# Nanobody swaps against a HEPN domain-containing protein

The target is a HEPN domain-containing protein.

Target sequence: MNRAFKKCLENKKIAPSPHAKSLVKKELSVAEQDLAEARDRLQNERYKYATINSYYAAFHAARALLYSKGLRERSHYCLSVAIEALFVETGELEARFLRDLNNLMSLREKADYGGSFSREAALLCVHYAEEFLERSRSITLK

Starting nanobody, numbered sequentially along the chain: QVQLVETGGGLVQPGGSLRLSCTASGFIDESYFMTWYRQAPGKQRELVAVIGGTGRVTNYTDSVRGRFTISRDNTKNMVYLQMNSLKPEDTAVYYCNVHNNDSWGQGTQVTVSS

Predicted starting complex, target first:
């Protein structure tokens, strides 16, 4: 077991949840709504907010993965740790999706402090969120 | 690093079409998304299109949406850019790349002039 994942379990930042699996489709639906908002913000040249909504779309796609294992998270850090341990290290999810999720988390934090964001960066964030949501659906809804 | 070779550029009239091709040496698989960029003289390189690893998710800059189509064939290790309804402002050197790769190919020149 990955040491960081074991620590998240011991600290109850990742825990079993008897209803998590029944919430997978709802998490994917919330992710789709955030993605639709991200696309709208991109089209209207609201690049900071397109980036923020792309992060939340990817976050809910990641939660859908975790919920499919009957687990729930209490921190964004431990969500990332659990995705690594349960999906990346097992070969179910390509490592780049987790790396890009972590990068997007950092950009979302930067956006909260009023940073400037380019059209190109926002477009790539939206693209990542779309691809990760597609990948999360393919893993969870088989 | 991945080596990129772009082909298919040329001279066309406004309204014409071209299909660009990109081959990559090294590995390129479903886990890597691919990009097309372009650079007009005296301007910064700009993103044109991006395609996800499986080819099902695509995105475009607004100036080309509806006119350009990015696609890929992972069995041939190829990425394409179909360019329709070309305009003089599409004149540039076009480059493909793998996301986050720092090395660029020589590109392929597209010239749209009447």
């Amino acid at each position: 077991m990955n040491r960081a994942f074991k620590k998240c379990l011991e600290n109850k930042k990742i825990a079993p949840s008897p209803h998590a699996k029944s919430l997978v489709k709802k998490e994917l639906s919330v992710a789709e709504q955030d993605l639709a908002e991200a696309r709208d913000r991109l089209q209207n040249e609201r690049y900071k907010y397109a980036t923020i909504n792309s992060y939340y779309a990817a976050f809910h796609a990641a939660r859908a993965l975790l919920y499919s294992k009957g687990l729930r998270e209490r921190s964004h850090y431990c969500l990332s740790v659990a995705i690594e341990a349960l999906f990346v290290e097992t070969g179910e999810l390509e490592a780049r999706f987790l790396r890009d999720l972590n990068n997007l988390m950092s950009l979302r934090e930067k956006a909260d402090y009023g940073g400037s964001f380019s059209r190109e960066a926002a477009l790539l964030c939206v693209h990542y969120a779309e691809e990760f949501l597609e990948r999360s659906r393919s893993i969870t809804l088989k | 690093q991945v080596q990129l070779v772009e082909t298919g550029g040329g001279l066309v009239q406004p309204g014409g079409s071209l299909r660009l091709s990109c081959t990559a040496s090294g590995f390129i698989d479903e886990s890597y998304f691919m990009t097309w960029y372009r650079q007009a003289p005296g301007k910064q390189r700009e993103l044109v299109a991006v395609i996800g690893g499986t080819g099902r998710v695509t995105n475009y800059t607004d100036s080309v949406r509806g006119r350009f189509t990015i696609s890929r064939d992972n069995t041939k290790n190829m990425v394409y850019l179909q360019m329709n309804s070309l305009k003089p402002e599409d004149t540039a050197v076009y480059y493909c790349n793998v996301h986050n790769n720092d090395s660029w190919g020589q590109g392929t020149q597209v010239t749209v002039s009447s």

Every structure and every change in binding here is computed rather than measured.

## N to H at position 59

The binder's N59, in CDR2, rests against the target's L123 and H127 and hydrogen bonds to H127 and E130. Swapping it for histidine is likely very detrimental to binding relative to the starting design, which remains the current lead. The variant has no reliable pose. Probably a rigid ring cannot reproduce the hydrogen bond geometry of the small amide.

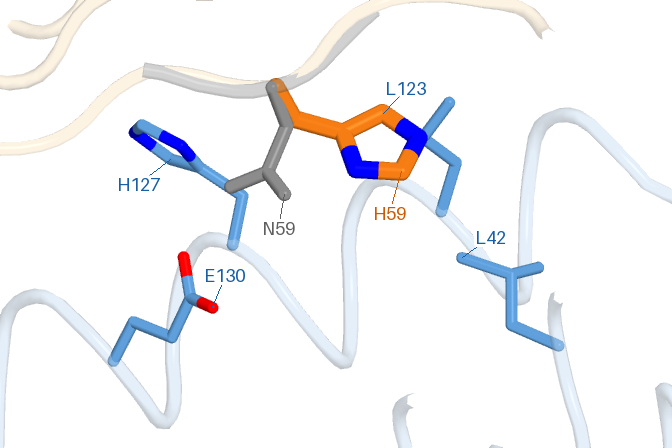
N to H at position 59, overlaid on the earlier pose near L123, H127 and E130, with the old side chain gray, the new one orange and target residues blue. In every panel, a dashed line is a polar contact in that particular model; a bond that most other predictions lack is treated as absent in the text.

## R to L at position 56

R56, also in CDR2, lies against the target's E134 and forms a salt bridge with it. Carrying leucine here, the nanobody is probably a much weaker binder than the current lead. No convincing complex emerges. Leucine has nothing to offer a carboxylate, so the lost pairing is the likely cost.

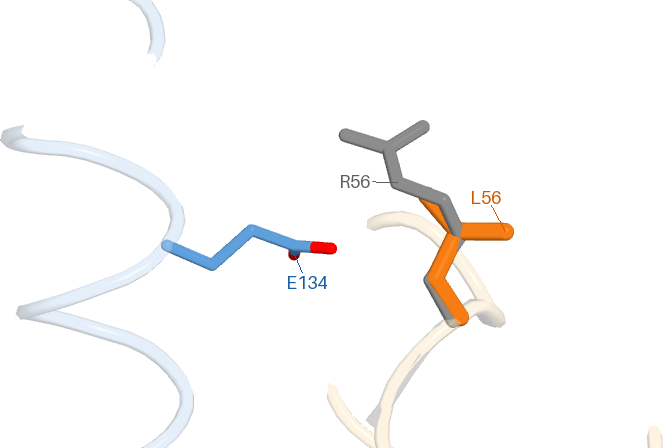
R to L at position 56, overlaid on the earlier pose beside the target's E134.

## N to Q at position 59

This design lengthens N59, the partner of the target's L123, H127 and E130, by one methylene. The modeling suggests that glutamine greatly loosens binding versus the current lead, and it cannot place the binder with confidence. Since the amide is retained, I infer that its reach matters as much as its chemistry.

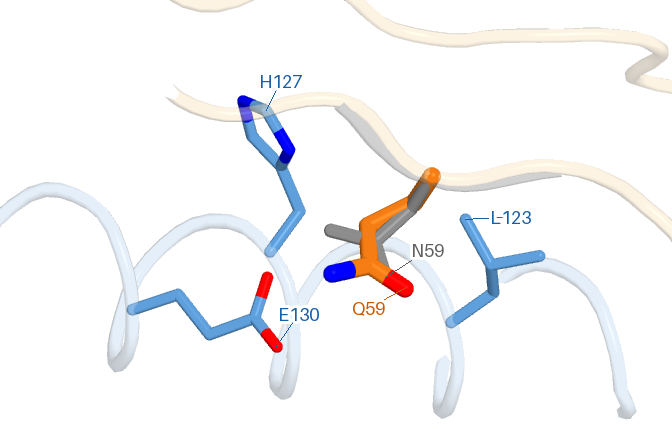
N to Q at position 59, overlaid on the earlier pose near the target's L123, H127 and E130.

## I to V at position 51

I51 in CDR2 only grazes the target's H127. The predicted affinity of the valine variant comes out about even with the current lead, and the swap is not kept. Valine grazes H127 too, so the missing carbon seems to matter little to the interface.

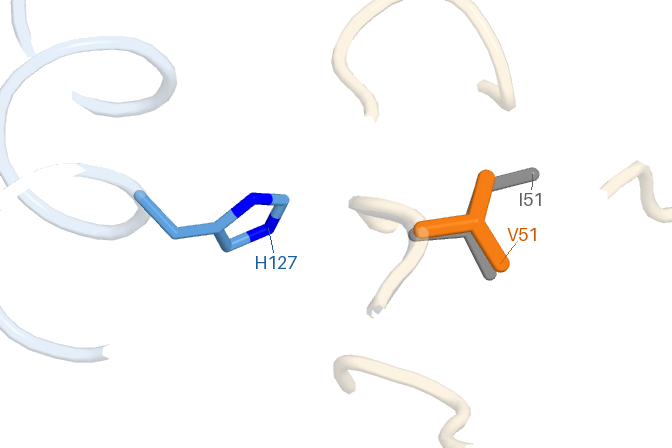
I to V at position 51, with the target's H127.

## V to I at position 57

V57 in CDR2 sits against the target's H127, E130 and E131. Once isoleucine is in the sequence, affinity is expected to be higher, and this design becomes the current lead.

I57 keeps those neighbors and also reaches E134, while the binder's N59 gives up its packing against H127. The target's patch is polar, but the histidine ring and the glutamates' methylenes offer surface that a slightly larger hydrophobic side chain can plausibly cover better.

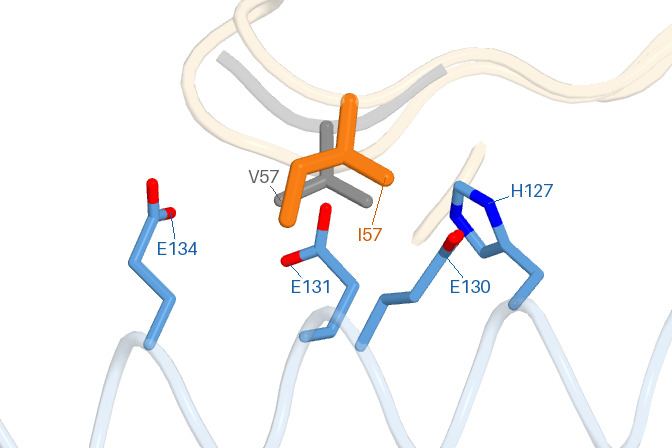
V to I at position 57, with the target's H127, E130, E131 and E134.

## Y to L at position 32

Y32 in CDR1 leans on the target's R96. Leucine here is likely very detrimental to binding relative to the current lead, and it yields no dependable pose. Tyrosine offers arginine an aromatic face and a hydroxyl, whereas a purely aliphatic side chain may have no good way to engage the charge.

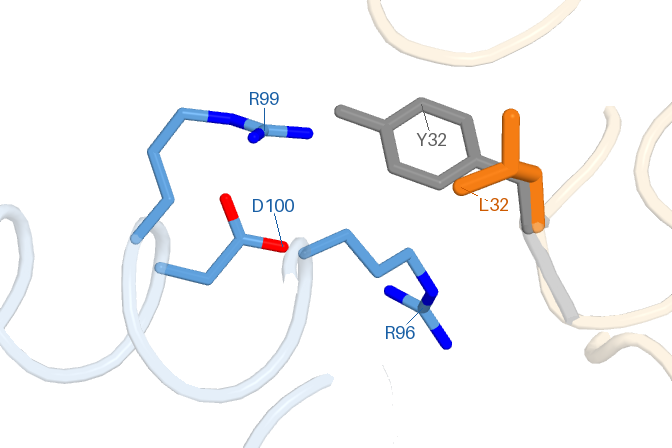
Y to L at position 32, overlaid on the earlier pose near the target's R96, R99 and D100.

## G to S at position 52 and N to R at position 100

G52 in CDR2 hydrogen bonds through its backbone to the target's H127, and N100 in CDR3 just brushes the target's D100. Carrying both swaps, the nanobody is probably a far weaker binder than the current lead. The complex is too uncertain to read. Serine might crowd a close backbone approach, or arginine might fit poorly, but this design cannot separate the two.

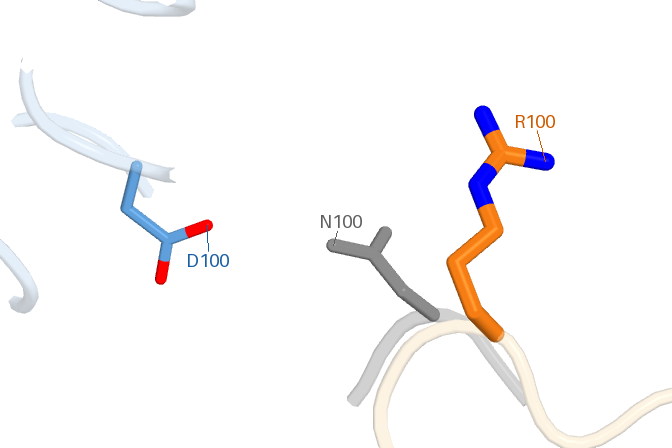
N to R at position 100, overlaid on the earlier pose beside the target's D100.

## Y to D at position 32

Here aspartate replaces the tyrosine ring that lies against the target's R96. The modeled complex suggests that binding barely changes versus the current lead, so Y32 stays.

D32 still touches R96 and forms salt bridges with R96 and R99. The binder's S31 also settles against R96, and its F33 against L124. The new charge pairing may roughly repay the loss of the ring, so this position seems to accept different ways of engaging arginine.

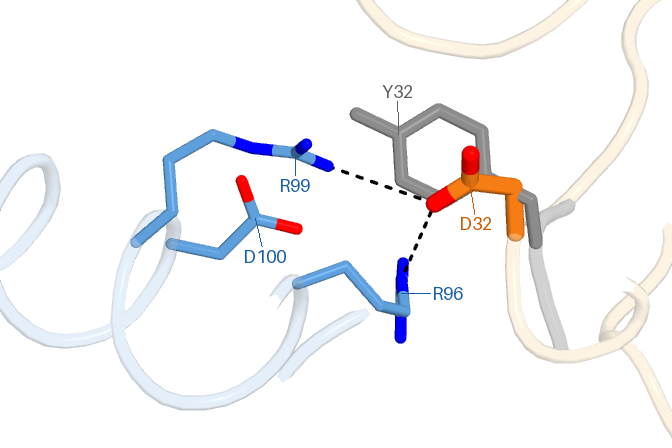
Y to D at position 32, with the target's R96, R99 and D100.

## R to S at position 56

In the current lead, R56 still forms its salt bridge with the target's E134. The predicted affinity of the serine variant comes out far behind, with no trustworthy pose. Serine is polar but short and neutral, so polarity alone apparently cannot stand in for arginine.

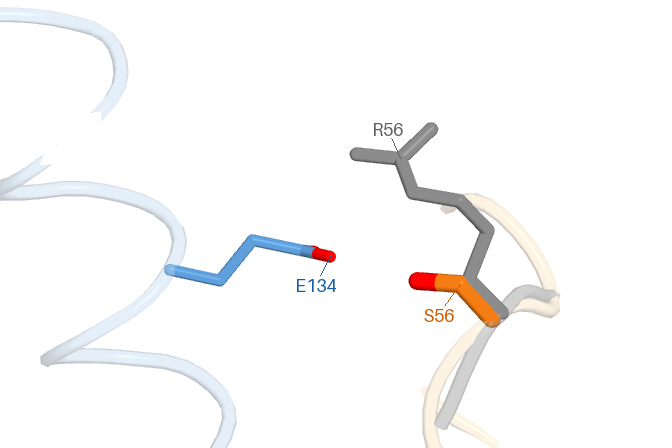
R to S at position 56, overlaid on the earlier pose beside the target's E134.

## F to E at position 33 and T to V at position 58

F33 in CDR1 packs against the target's H127 and Y128, while T58 in CDR2 makes only glancing contact with H127. Once both swaps are in, affinity is expected to be much lower than the current lead's.

E33 touches Y128 and forms a salt bridge with R96, but it loses H127 and sits close to the target's acidic D100 and E131. V58 remains marginal. The binder's H99 gains packing and a hydrogen bond with Y128, while its S31 leaves E94. I suspect charge repulsion and the lost ring, though neither swap is tested alone.

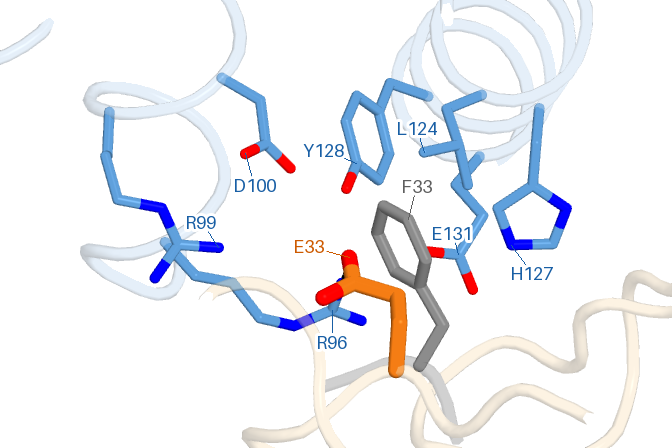
F to E at position 33, with the target's R96, R99, D100, L124, H127, Y128 and E131.

## F to Y at position 33

This design adds a hydroxyl to the ring that rests on the target's H127 and Y128. Tyrosine is likely beneficial for binding, and the variant takes over as the current lead.

Y33 now packs against L124 and H127, and the binder's T54 gains a hydrogen bond to E134. The hydroxyl has no evident hydrogen bond of its own, so the gain may come from a small reseating of the ring and the nearby CDR2 loop.

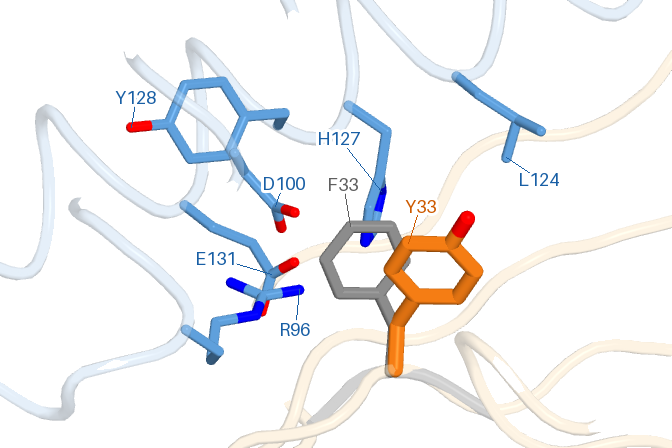
F to Y at position 33, with the target's R96, D100, L124, H127, Y128 and E131.

## R to K at position 56

Lysine keeps the positive charge with which R56 pairs with the target's E134. Carrying it, the nanobody is probably a weaker binder than the current lead, though the drop is less severe than in the leucine and serine designs.

K56 finds no stable partner, and the binder's T54 loses its hydrogen bond to E134, although S31 gains a backbone hydrogen bond to R96. Charge may help, but arginine's reach and forked guanidinium seem necessary to hold this glutamate.

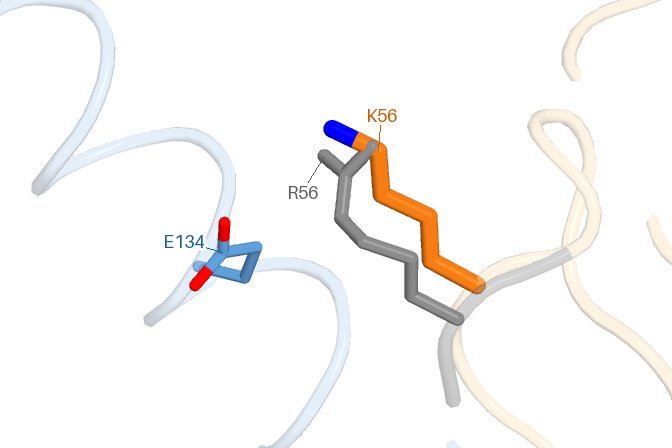
R to K at position 56, with the target's E134.

## E to K at position 30 and D to N at position 102

Neither E30 in CDR1 nor D102 in CDR3 has any persistent contact with the target. The modeled complex suggests that the two swaps together tighten binding, and both are carried into the current lead.

K30 and N102 also stay clear of the target, and the only new contact is a backbone hydrogen bond from the binder's S31 to R96. That hardly explains the result. A less negative binder might suit the target's many interface carboxylates, or the loops may shift, but neither swap can be credited alone.

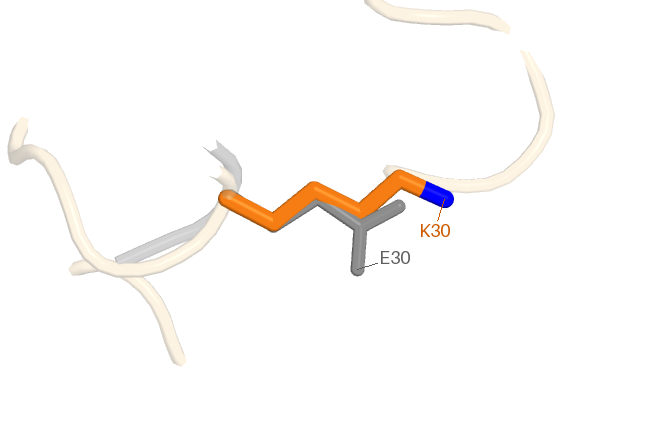
E to K at position 30, with no target residue close enough to draw.

## G to I at position 52

G52, whose backbone hydrogen bonds to the target's H127, now changes on its own. The predicted affinity of the isoleucine variant comes out far behind the current lead, and no pose is convincing. A branched side chain probably finds no room where the backbone runs so close to the target helix.

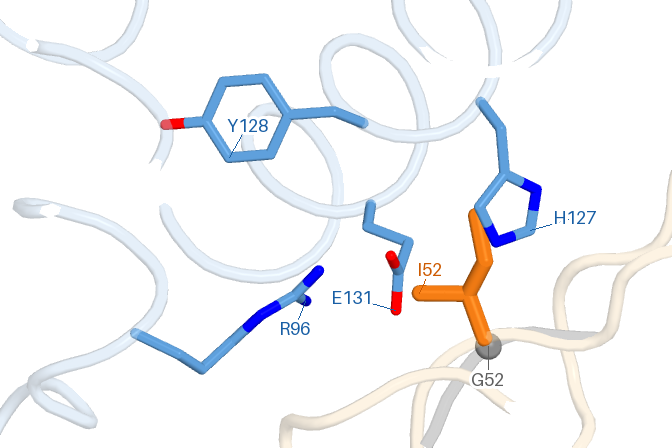
G to I at position 52, overlaid on the earlier pose near the target's R96, H127, Y128 and E131.

## G to R at position 52

The same glycine beside the target's H127 becomes a long, flexible cation. Once arginine is in the sequence, affinity is expected to be much lower than the current lead's, again without a reliable pose. The nearby target glutamates do not rescue it, which suggests that space or backbone shape is the constraint.

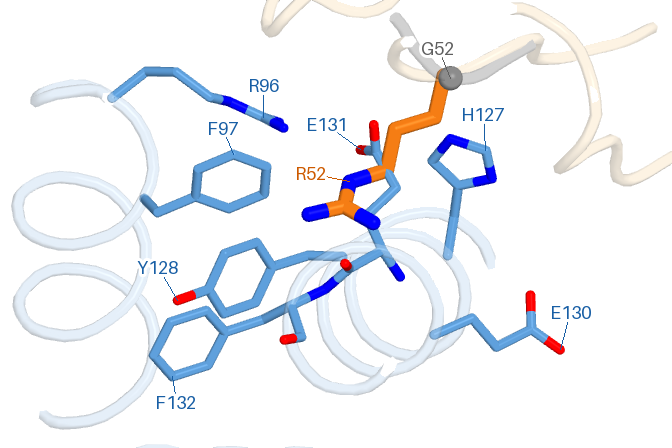
G to R at position 52, overlaid on the earlier pose among target residues including R96, H127, Y128, E130 and E131.

## H to Y at position 99

The binder's H99, in CDR3, lies against the target's D100 and hydrogen bonds to it. Tyrosine is likely very detrimental to binding relative to the current lead, leaving the complex poorly defined. Its hydroxyl can donate a hydrogen bond, but the longer side chain may overshoot the aspartate.

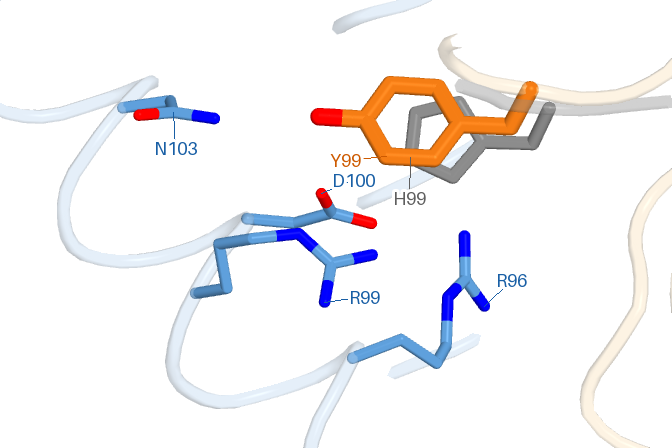
H to Y at position 99, overlaid on the earlier pose near the target's R96, R99, D100 and N103.

## H to R at position 99

This swap puts a full positive charge where H99 hydrogen bonds to the target's D100. Carrying arginine, the nanobody is probably a much weaker binder than the current lead, and it has no well-defined pose. D100 has the target's R96 and R99 as neighbors, so a long cation may meet both crowding and repulsion.

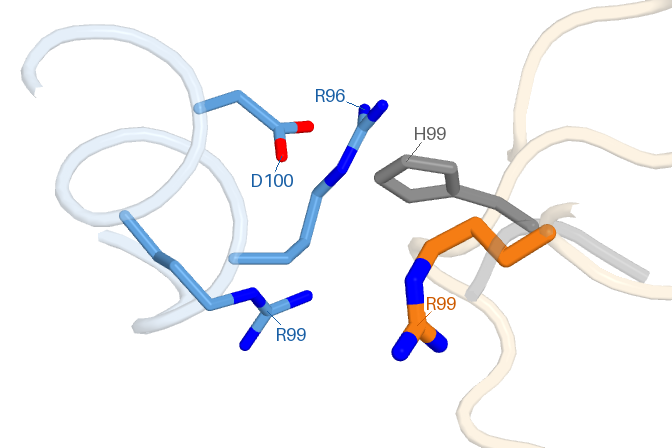
H to R at position 99, overlaid on the earlier pose near the target's R96, R99 and D100.

## I to Q at position 57

I57 covers the target's H127, E130, E131 and E134. The modeling suggests that glutamine greatly loosens binding versus the current lead, with no credible docking. A polar side chain looks natural among these residues, but their preference seems to be for compact, branched hydrophobic packing.

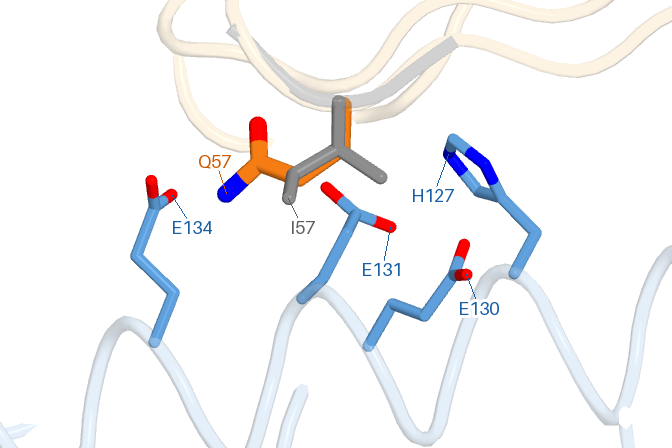
I to Q at position 57, overlaid on the earlier pose near the target's H127, E130, E131 and E134.

## The final design

The best design combines V to I at position 57, F to Y at position 33, E to K at position 30 and D to N at position 102. It is predicted to bind far better than the start, with a confidently modeled interface.

Final sequence: QVQLVETGGGLVQPGGSLRLSCTASGFIDKSYYMTWYRQAPGKQRELVAVIGGTGRITNYTDSVRGRFTISRDNTKNMVYLQMNSLKPEDTAVYYCNVHNNNSWGQGTQVTVSS

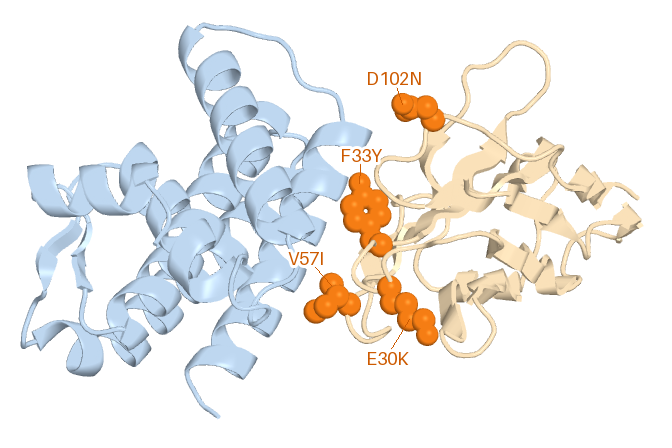
The final complex, with the target pale blue, the binder pale orange and side chains that differ from the start as orange spheres.

## What this target wants

The predictions favor a binder that lies along the target helix from R119 to E134, centered on H127. On the binder, that means tyrosine at 33 against L124 and H127, glycine at 52 for the close backbone approach, and isoleucine at 57 over H127 and the glutamates. Asparagine at 59 hydrogen bonds to H127 and E130, and arginine at 56 holds E134. Framework residues Y37, E46, L47 and T61 engage the stretch from R119 to L124, though no swap tests them.

On the neighboring helix, the models favor histidine at binder position 99 for the target's D100, and tyrosine or aspartate at 32 for its R96 and R99. The paired removal of acids at binder positions 30 and 102 is also predicted to help.

The predictions argue against bulk at 52, longer side chains at 59 or 99, leucine at 32, glutamine at 57 and probably an acid at 33. At 56, even lysine is expected to fall short of arginine.